The target is a bacterial HIT domain-containing protein: MNFYWNNVEIFHCHLSNNKKPMNNDCLFCNQEILKKEEVMRNNSCVFLSSKGYNPEGVLEGAGVIIPFAHKATPFDLSDGEVVDMFNLLKEVKKYLDEKYEPSGYTLGWNIGKVSGQITPFHVHLHVMPRYDDEPLAGKGVRHFLKQKSNSRIKEVRES

The starting binder is a nanobody of 122 residues: DVQLVESGGGSVQAGGSLRLSCAASGRSFIILGMAWFRQAPGKEREFVVAIIPSTRITSYADSVKGRFTISVDNAKDTVYLQMNSLKPEDTAVYYCAARVIHLQTMEPDTYWGLGTQVTVSS

Computed backbone of the complex, before any changes:
């Protein structure tokens, strides 16, 4: 992801790495900014979501769980972070069940640009409450695995 | 949705000062960056200054360096543009822009304000 500021230097801070990145350069490493938007936290992680508003076209209660430490993928998490993330997820589920009464959940990470991971390359677990009356009810991870559009385009060398 | 509201525009004599404000409001977003652009009559919109609120890293157009200063109040999601030593060529509509991440989807988006007029008389 880039800022679209007509080639100004600030556009390069997130993607081109024109300056060496620091933990405080990542938005999700800045505790004061997180504090404004957090729904709940524990020792290692925070759940970010809407606080009672839901934009049109977004599944109610959808949000992300992120660790405070700057880790790019779930494979970089420490054992303690994994445990804290799952413990927070259980509390998030209780909160979302109570508030929105979803019929189920889809959970996942997008790892790497090919999977749709975007800046700031700080790992986040998507928490997606699912509802019987949504247009895509019943369409989970398996739905995306078997599509005709998944056929890979083999590289063809010319000249 | 995110809304950006500019204020502080007006008329001033050359050499004077003005302070613009841009407040971002809405729900469930984090600001990645904020910027000021300007557009004079008959000209294309041009970049003035940007700031990353989390780090306060800034970037200024050469034409305003040393005269303009951007700052941010993260508690209010508001940026300020202090414009000193104003020249007639600074006359323009000044637009605030914000690049955000929507927290529920992690989707990036860009929002623009409606603009505020700055007029500098000789």
């Amino acid at each position: 992801m880039n800022f679209y500021w007509n080639n100004v230097e600030i556009f390069h801070c997130h993607l081109s790495n024109n300056k060496k990145p620091m933990n405080n350069d990542c938005l999700f490493c800045n505790q004061e900014i997180l504090k404004k938007e957090e729904v709940m936290r524990n020792n290692s992680c925070v759940f970010l979501s809407s606080k009672g508003y839901n934009p049109e076209g977004v599944l109610e209660g959808a949000g992300v769980i992120i660790p405070f430490a700057h880790k790019a993928t779930p494979f970089d998490l420490s054992d303690g972070e994994v445990v804290d993330m799952f413990n927070l997820l259980k509390e998030v589920k209780k909160y979302l069940d109570e508030k929105y009464e979803p019929s189920g959940y889809t959970l996942g990470w997008n790892i790497g640009k090919v999977s749709g991971q975007i800046t700031p390359f700080h790992v986040h677990l998507h928490v997606m409450p699912r509802y019987d009356d949504e247009p895509l009810a019943g369409k989970g991870v398996r739905h995306f695995l078997k599509q005709k559009s998944n056929s890979r385009i083999k590289e063809v060398r010319e000249s | 949705d995110v809304q950006l509201v500019e204020s502080g525009g007006g008329s001033v004599q050359a050499g004077g000062s003005l302070r613009l404000s841009c407040a971002a409001s809405g729900r469930s977003f984090i600001i990645l960056g904020m910027a000021w652009f300007r557009q004079a009559p008959g000209k294309e919109r041009e970049f003035v200054v940007a700031i990353i609120p989390s780090t306060r890293i800034t970037s200024y157009a050469d034409s305003v360096k040393g005269r303009f200063t951007i700052s941010v109040d993260n508690a209010k999601d508001t940026v300020y543009l202090q414009m000193n030593s104003l020249k007639p060529e600074d006359t323009a509509v000044y637009y605030c822009a914000a690049r955000v991440i929507h927290l529920q989807t992690m989707e990036p988006d860009t929002y623009w304000g409606l603009g505020t007029q700055v007029t500098v008389s000789s």

Residues are numbered sequentially along each chain, not by an antibody scheme. In the starting complex, the binder's CDR1 loop lies against a hydrophobic helical patch formed by target Leu27, Phe28 and Ile33, with CDR2 alongside at target Asp25 and Asn30. CDR3 reaches target Leu48, Val58, Val64, His124 and His126, while the framework meets target Trp5 and Lys36. All structures and binding effects described here are computed, not measured at the bench.

Each mutant is built on the parent sequence, meaning the best design so far. The first changes Ser28 to Gly in CDR1, where the serine rests on target Ser50 and hydrogen-bonds to its backbone. The mutation is predicted to be beneficial and enters the parent sequence. Gly28 makes a backbone hydrogen bond to target Glu37, and binder Arg27 gains a salt bridge to the same glutamate, although binder Ala97 leaves target Trp5. Glycine's flexibility probably lets the loop settle toward Glu37.

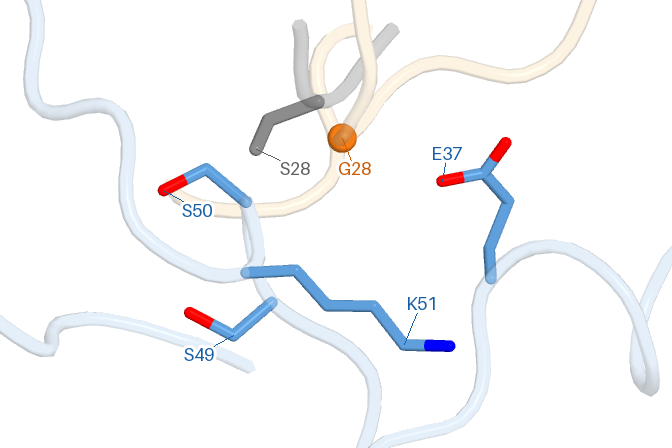
Ser28 to Gly, with the old side chain in gray, the new residue in orange, and target Glu37, Ser50 and Lys51 in blue. Each close-up shows one of several predicted models, with close polar atoms joined by dashes; the discussion ignores those that don't recur across predictions.

The next mutant combines Phe29 to Gln in CDR1 with Ile101 to Leu and Leu103 to Arg in CDR3. Phe29 grazes target Glu37 and Ile101 grazes target Thr119, whereas Leu103 sits against target Phe28, Glu37 and Leu48. This mutant is far inferior by the score and cannot be placed reliably on the target. A charge forced between Phe28 and Leu48 is a plausible cause, but the mutations are not tested separately.

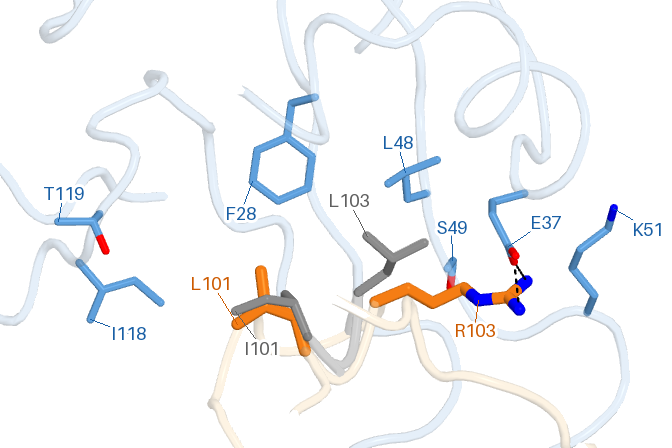
Leu103 to Arg and Ile101 to Leu, with target Phe28, Glu37, Leu48 and Thr119.

Ser59 to Gly alters a CDR2 residue that has no lasting contact with the target. The prediction is neutral, and the parent sequence stays. Glycine finds no partner either, and the loss of a contact between binder Asp1 and target Tyr53 appears to matter little.

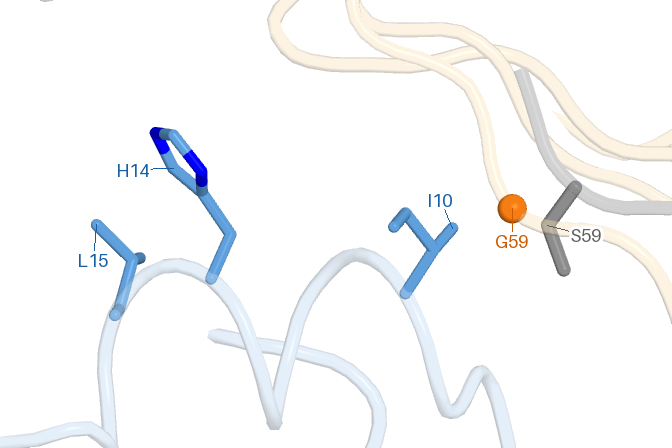
Ser59 to Gly, with target Ile10, His14 and Leu15.

Within CDR1, Phe29 to Ile is paired with Leu32 to Phe. Phe29 brushes target Glu37, and Leu32 leans on target Leu27. The pair performs like the parent sequence in silico and is not kept. Both new side chains repeat the old contacts, suggesting that these positions accept different hydrophobic shapes. Binder Arg27 trades its salt bridge for contact with target Tyr53.

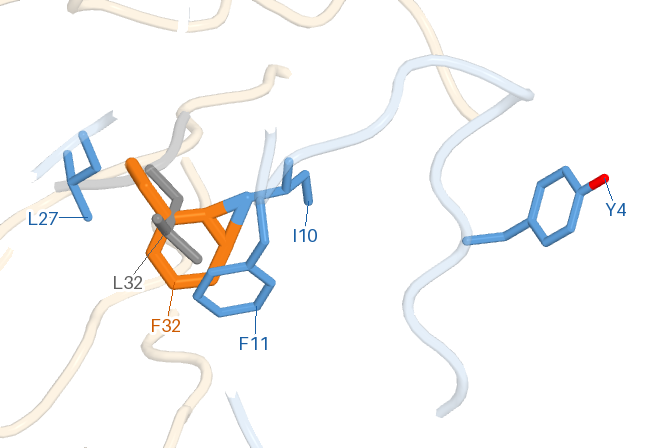
Leu32 to Phe, with target Phe11 and Leu27.

Another mutant joins Phe29 to Ile with Ile57 to Val in CDR2 and Pro108 to Gln in CDR3. Phe29 and Pro108 only skim target Glu37 and Ile118, respectively, and Ile57 has no regular partner. By the score it is a tie, so the parent sequence stands. Gln108 hydrogen-bonds to the backbone and side chain of target Thr119, while binder Arg27 loses its salt bridge. New hydrogen bonds need not bring a net gain, since polar groups give up water to form them.

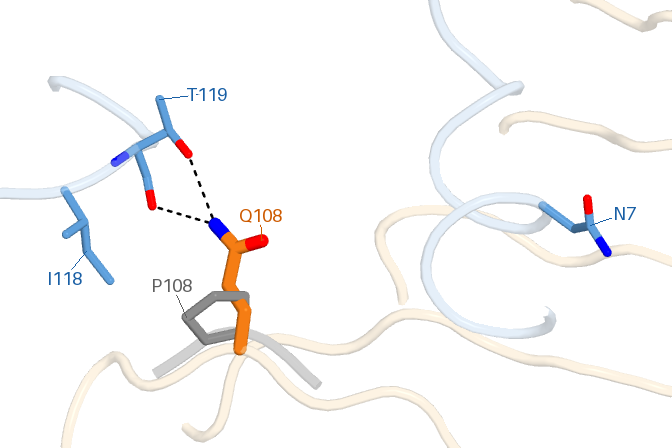
Pro108 to Gln, with target Ile118 and Thr119.

Arg99 to Tyr and Gln104 to Met both lie in CDR3. Arg99 now just reaches target Val8. Gln104 fits among target Ser50, Val58 and Ala62, hydrogen-bonding to target Asn54 and the Ala62 backbone. Together the mutations are predicted to destabilize the complex, and they are dropped. Met104 fills much the same space without those hydrogen bonds, and Tyr99 has no stable contact. The loss of the glutamine amide is a likely explanation, though the tyrosine may contribute.

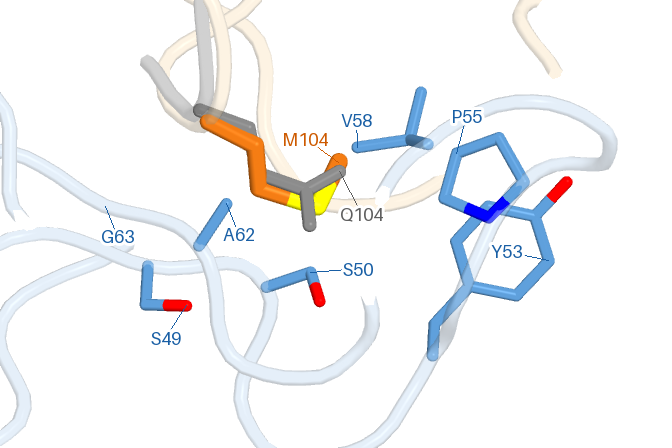
Gln104 to Met, with target Ser50, Pro55, Val58 and Ala62.

Next, Arg27 to Thr and Gly33 to Leu in CDR1 accompany Gln104 to Phe. Arg27 bonds to target Glu37 and the backbone of target Lys36, Gly33 lightly touches target Phe11, and Gln104 bonds to target Asn54 and Ala62. The mutant underperforms in silico, and its position on the target is uncertain. Phenylalanine cannot replace the amide's hydrogen bonds, nor threonine the salt bridge, so either loss could be responsible.

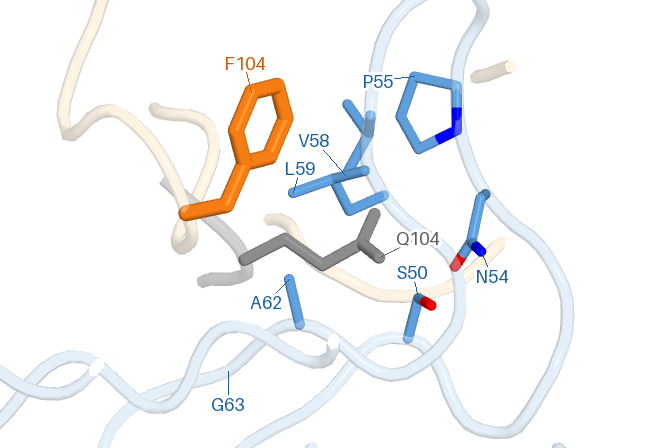
Gln104 to Phe, with target Ser50, Asn54, Val58 and Ala62.

Ala50 to Lys in CDR2 is tried with Arg99 to Tyr and Met106 to Ser in CDR3. Ala50 has no consistent contact and Arg99 grazes target Val8, while Met106 nestles among target Phe28, Val64, Pro120, His124 and His126. The combination is predicted to be strongly deleterious, with no dependable model of the complex. A small polar serine would probably leave the methionine's pocket unfilled, although the other mutations may share the blame.

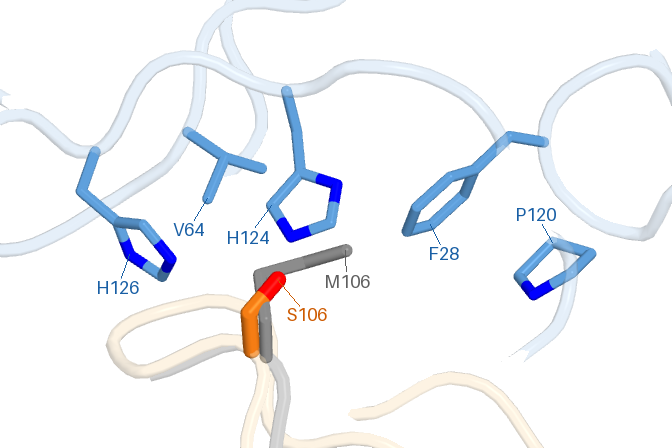
Met106 to Ser, with target Phe28, Val64, His124 and His126.

The following mutant carries Gly28 to Ser, Arg99 to Gln and Pro108 to Glu. Gly28 bonds through its backbone to target Glu37, and the other two lie at the edges of target Val8 and Ile118. The result is inferior by the score, and no trustworthy arrangement emerges. Undoing the beneficial glycine is the simplest interpretation, but there are no contacts to confirm it.

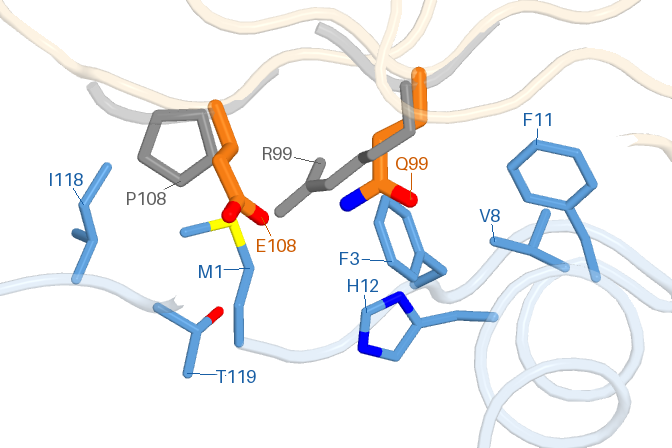
Arg99 to Gln and Pro108 to Glu, with target Phe3, Val8, Ile118 and Thr119.

Arg99 to Met, on its own, replaces the side chain that brushes target Val8. It is predicted to be neutral and is not adopted. Met99 settles against target Phe3, and binder Leu32 and Ile101 gain contacts with target Phe11 and Thr119, while binder Thr55 leaves target Asp25. The positive charge at position 99 thus seems dispensable.

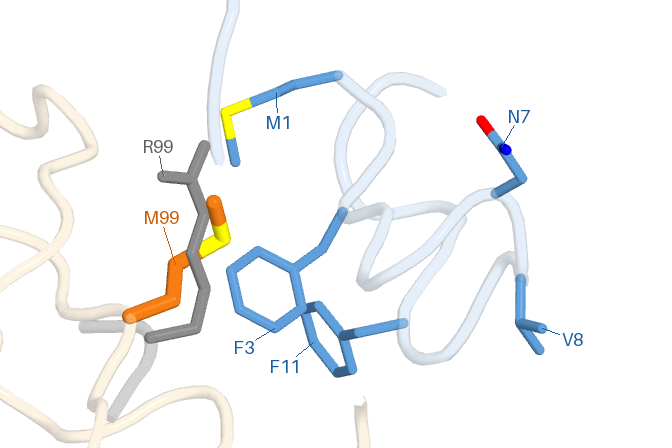
Arg99 to Met, with target Phe3, Val8 and Phe11.

Ile30 to Leu in CDR1 comes with Pro108 to Ile. Ile30 covers target Leu27, Phe28 and Ile33, and Pro108 has only marginal contact with target Ile118. This mutant outperforms the parent sequence in silico and replaces it. Leu30 stays on Leu27 and Phe28 and reaches target Glu37, Ile108 rests on target Thr119, and the backbone of binder Ser54 regains a hydrogen bond to target Asn30. A closer nonpolar fit may explain the gain, which cannot be assigned to either mutation alone.

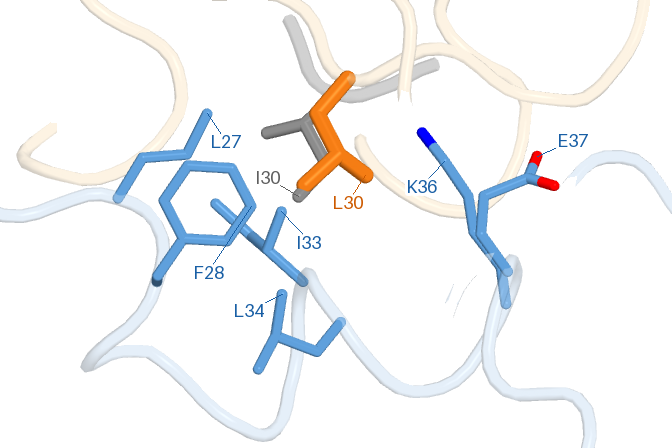
Ile30 to Leu, with target Leu27, Phe28, Ile33 and Glu37.

On this background, Leu32 to Tyr is combined with Ile52 to Leu and Ser54 to Ala in CDR2. The old residues meet target Leu27, Phe11 and Asn30, respectively. The set is predicted to stabilize the complex, and all three are carried forward. Each contact survives, including the Asn30 hydrogen bond, which uses the binder's backbone and needs no serine hydroxyl. Ala54 also touches Leu27, so fuller burial of that target leucine may be what helps.

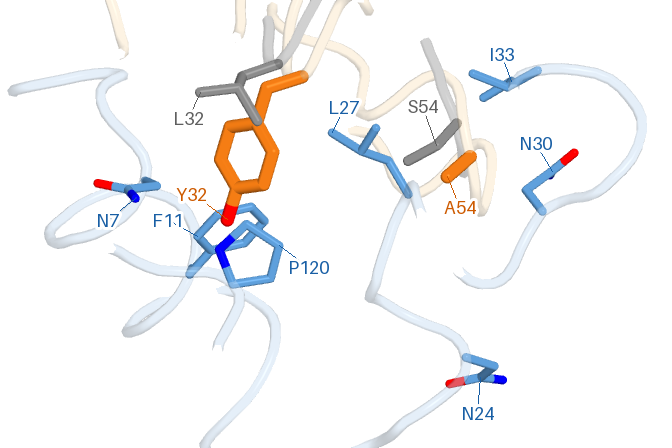
Ser54 to Ala and Leu32 to Tyr, with target Phe11, Leu27 and Asn30.

Ile57 to Ala and Ser59 to Asp change CDR2 residues that now both lie against target His14. The mutant is level with the parent sequence by the score and is set aside. Neither new residue keeps a steady hold on the target, which suggests that contact with His14 contributes little.

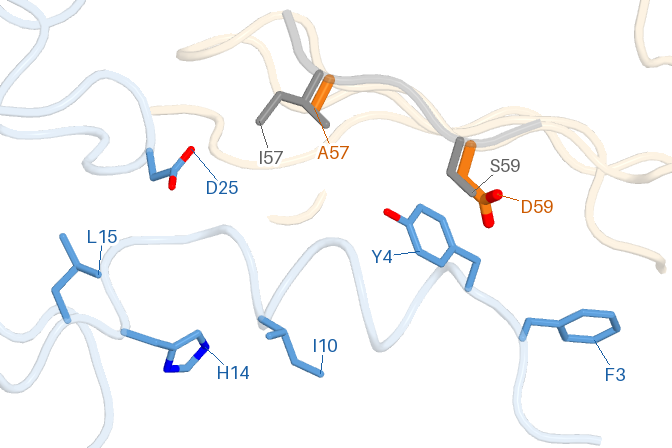
Ser59 to Asp and Ile57 to Ala, with target Ile10, His14 and Leu15.

Gly33 to Leu, Ile57 to Tyr and Arg99 to Gln are made together. In the current parent sequence, Gly33 has no stable partner, Ile57 touches target His14, and Arg99 lies on target Trp5. The predicted effect is neutral, and none is retained. Leu33 reaches target Phe11 and binder Ile101 reaches target Leu27, but Tyr57 only skims His14 and Gln99 loses Trp5. Gains and losses may cancel.

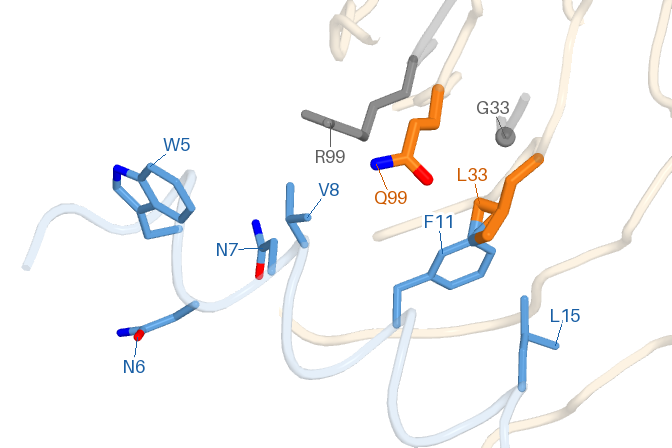
Arg99 to Gln and Gly33 to Leu, with target Trp5, Val8 and Phe11.

Another combination is Arg27 to Leu, Gly28 to Ser and Leu52 to Val. Arg27 now sits near the like charge of target Lys51, Gly28 bonds to target Glu37, and Leu52 presses on target Phe11. The calculation predicts a deleterious effect, leaving the parent sequence in place. Leu27 of the binder meets target Tyr53, Ser28 bonds to target Ser50 instead of Glu37, and the shorter Val52 loses Phe11. This agrees with the earlier preference for Gly28, though the lost aromatic contact may also count.

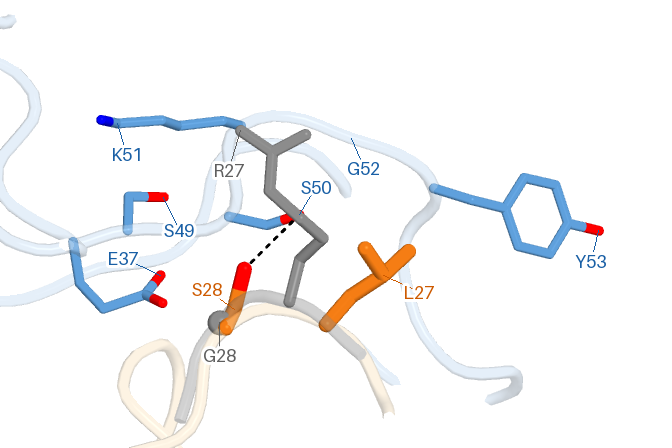
Gly28 to Ser and Arg27 to Leu, with target Glu37, Ser50, Lys51 and Tyr53.

Leu52 to Arg and Thr55 to Asn in CDR2 are joined by Thr110 to Glu in CDR3. Leu52 contacts target Phe11, Thr55 contacts target Asp25, and Thr110 just reaches target Trp5. The mutant is superior by the score and becomes the parent sequence. Arg52 still lies along Phe11 while adding a salt bridge to Asp25 and a hydrogen bond to the backbone of target Met1. Asn55 stays on Asp25, and Glu110 rests on Trp5 and hydrogen-bonds to it. Long side chains that offer both a nonpolar stem and a polar tip probably suit this mixed surface, but their individual shares are unknown.

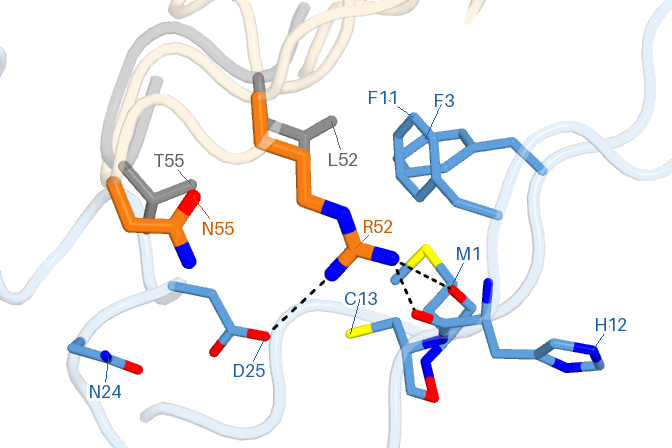
Leu52 to Arg and Thr55 to Asn, with target Met1, Phe11 and Asp25.

Ala35 to Val enlarges a CDR1 residue that sits against target Trp5. It matches the parent sequence in silico and is not taken up. Valine keeps the contact, and binder framework residues Phe37 and Phe47 pick up target Tyr4 and Val8. There seems to be room for the extra bulk, but no predicted reward.

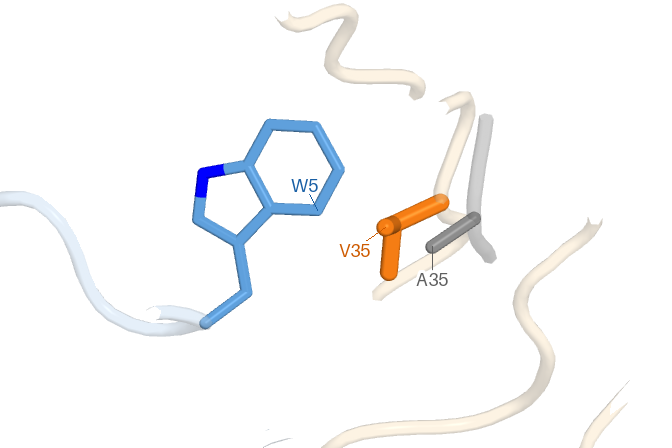
Ala35 to Val, with target Trp5.

Met34 to Phe in CDR1 is tested with Pro53 to Thr and Arg56 to Ser in CDR2. Met34 grazes target Trp5, Pro53 grazes target Ile33, and Arg56 has no lasting contact. The mutations are predicted neither to stabilize nor to destabilize the complex, so the parent sequence is unchanged. The new residues remain peripheral. Binder Leu103 gains target Ser49, while binder Arg52 loses its salt bridge to target Asp25, hinting that this bridge is not essential.

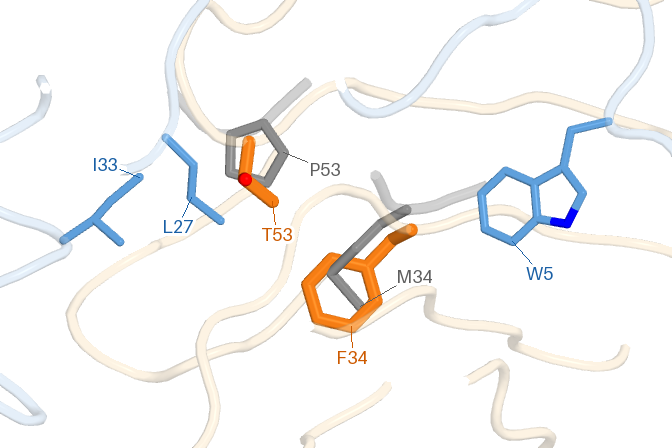
Pro53 to Thr and Met34 to Phe, with target Trp5, Leu27 and Ile33.

The best design overall carries Ser28 to Gly, Ile30 to Leu, Leu32 to Tyr, Ile52 to Arg, Ser54 to Ala, Thr55 to Asn, Pro108 to Ile and Thr110 to Glu. It far outperforms the starting nanobody in silico, and its interface is predicted with moderate confidence.

Its sequence is: DVQLVESGGGSVQAGGSLRLSCAASGRGFLIYGMAWFRQAPGKEREFVVAIRPANRITSYADSVKGRFTISVDNAKDTVYLQMNSLKPEDTAVYYCAARVIHLQTMEIDEYWGLGTQVTVSS

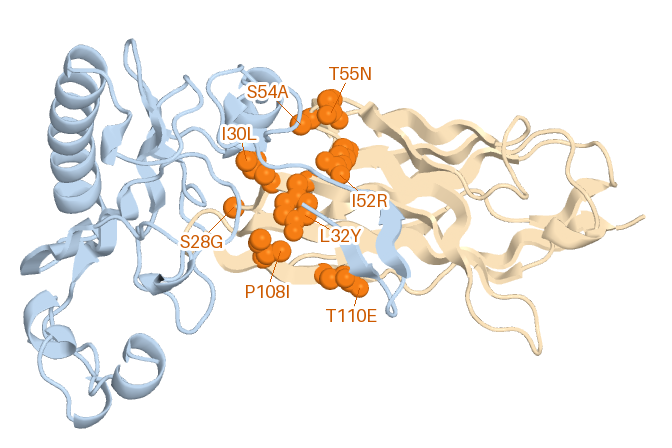
The final complex, with the target in pale blue, the binder in pale orange, and side chains that differ from the start as orange spheres.

Against this target, the predictions favor a hydrophobic center with well-placed polar groups. In the binder's CDR3, that means Leu103 against target Phe28 and Leu48, Met106 in the pocket by target Val64, His124 and His126, and the amide of Gln104 within reach of target Asn54. Binder Leu30, Tyr32 and Ala54 cover target Leu27, and a nonpolar Ile108 lies by target Ile118. Glycine at binder position 28, whose backbone meets target Glu37, is the only gain traced to a single mutation. Toward the target's N-terminus, the favored design sets a long Arg52 along target Phe11 and surrounds target Trp5 with Ala35, Phe37, Glu110 and Trp112.

The predictions argue against restoring serine at binder position 28. Less directly, since the evidence comes from combined mutations, they disfavor arginine at 103, a nonpolar residue at 104 and a small polar one at 106. Binder positions 34, 35, 53, 56, 57 and 59 tolerate the substitutions tried without predicted benefit, so extra contacts alone are no reason to keep a mutation.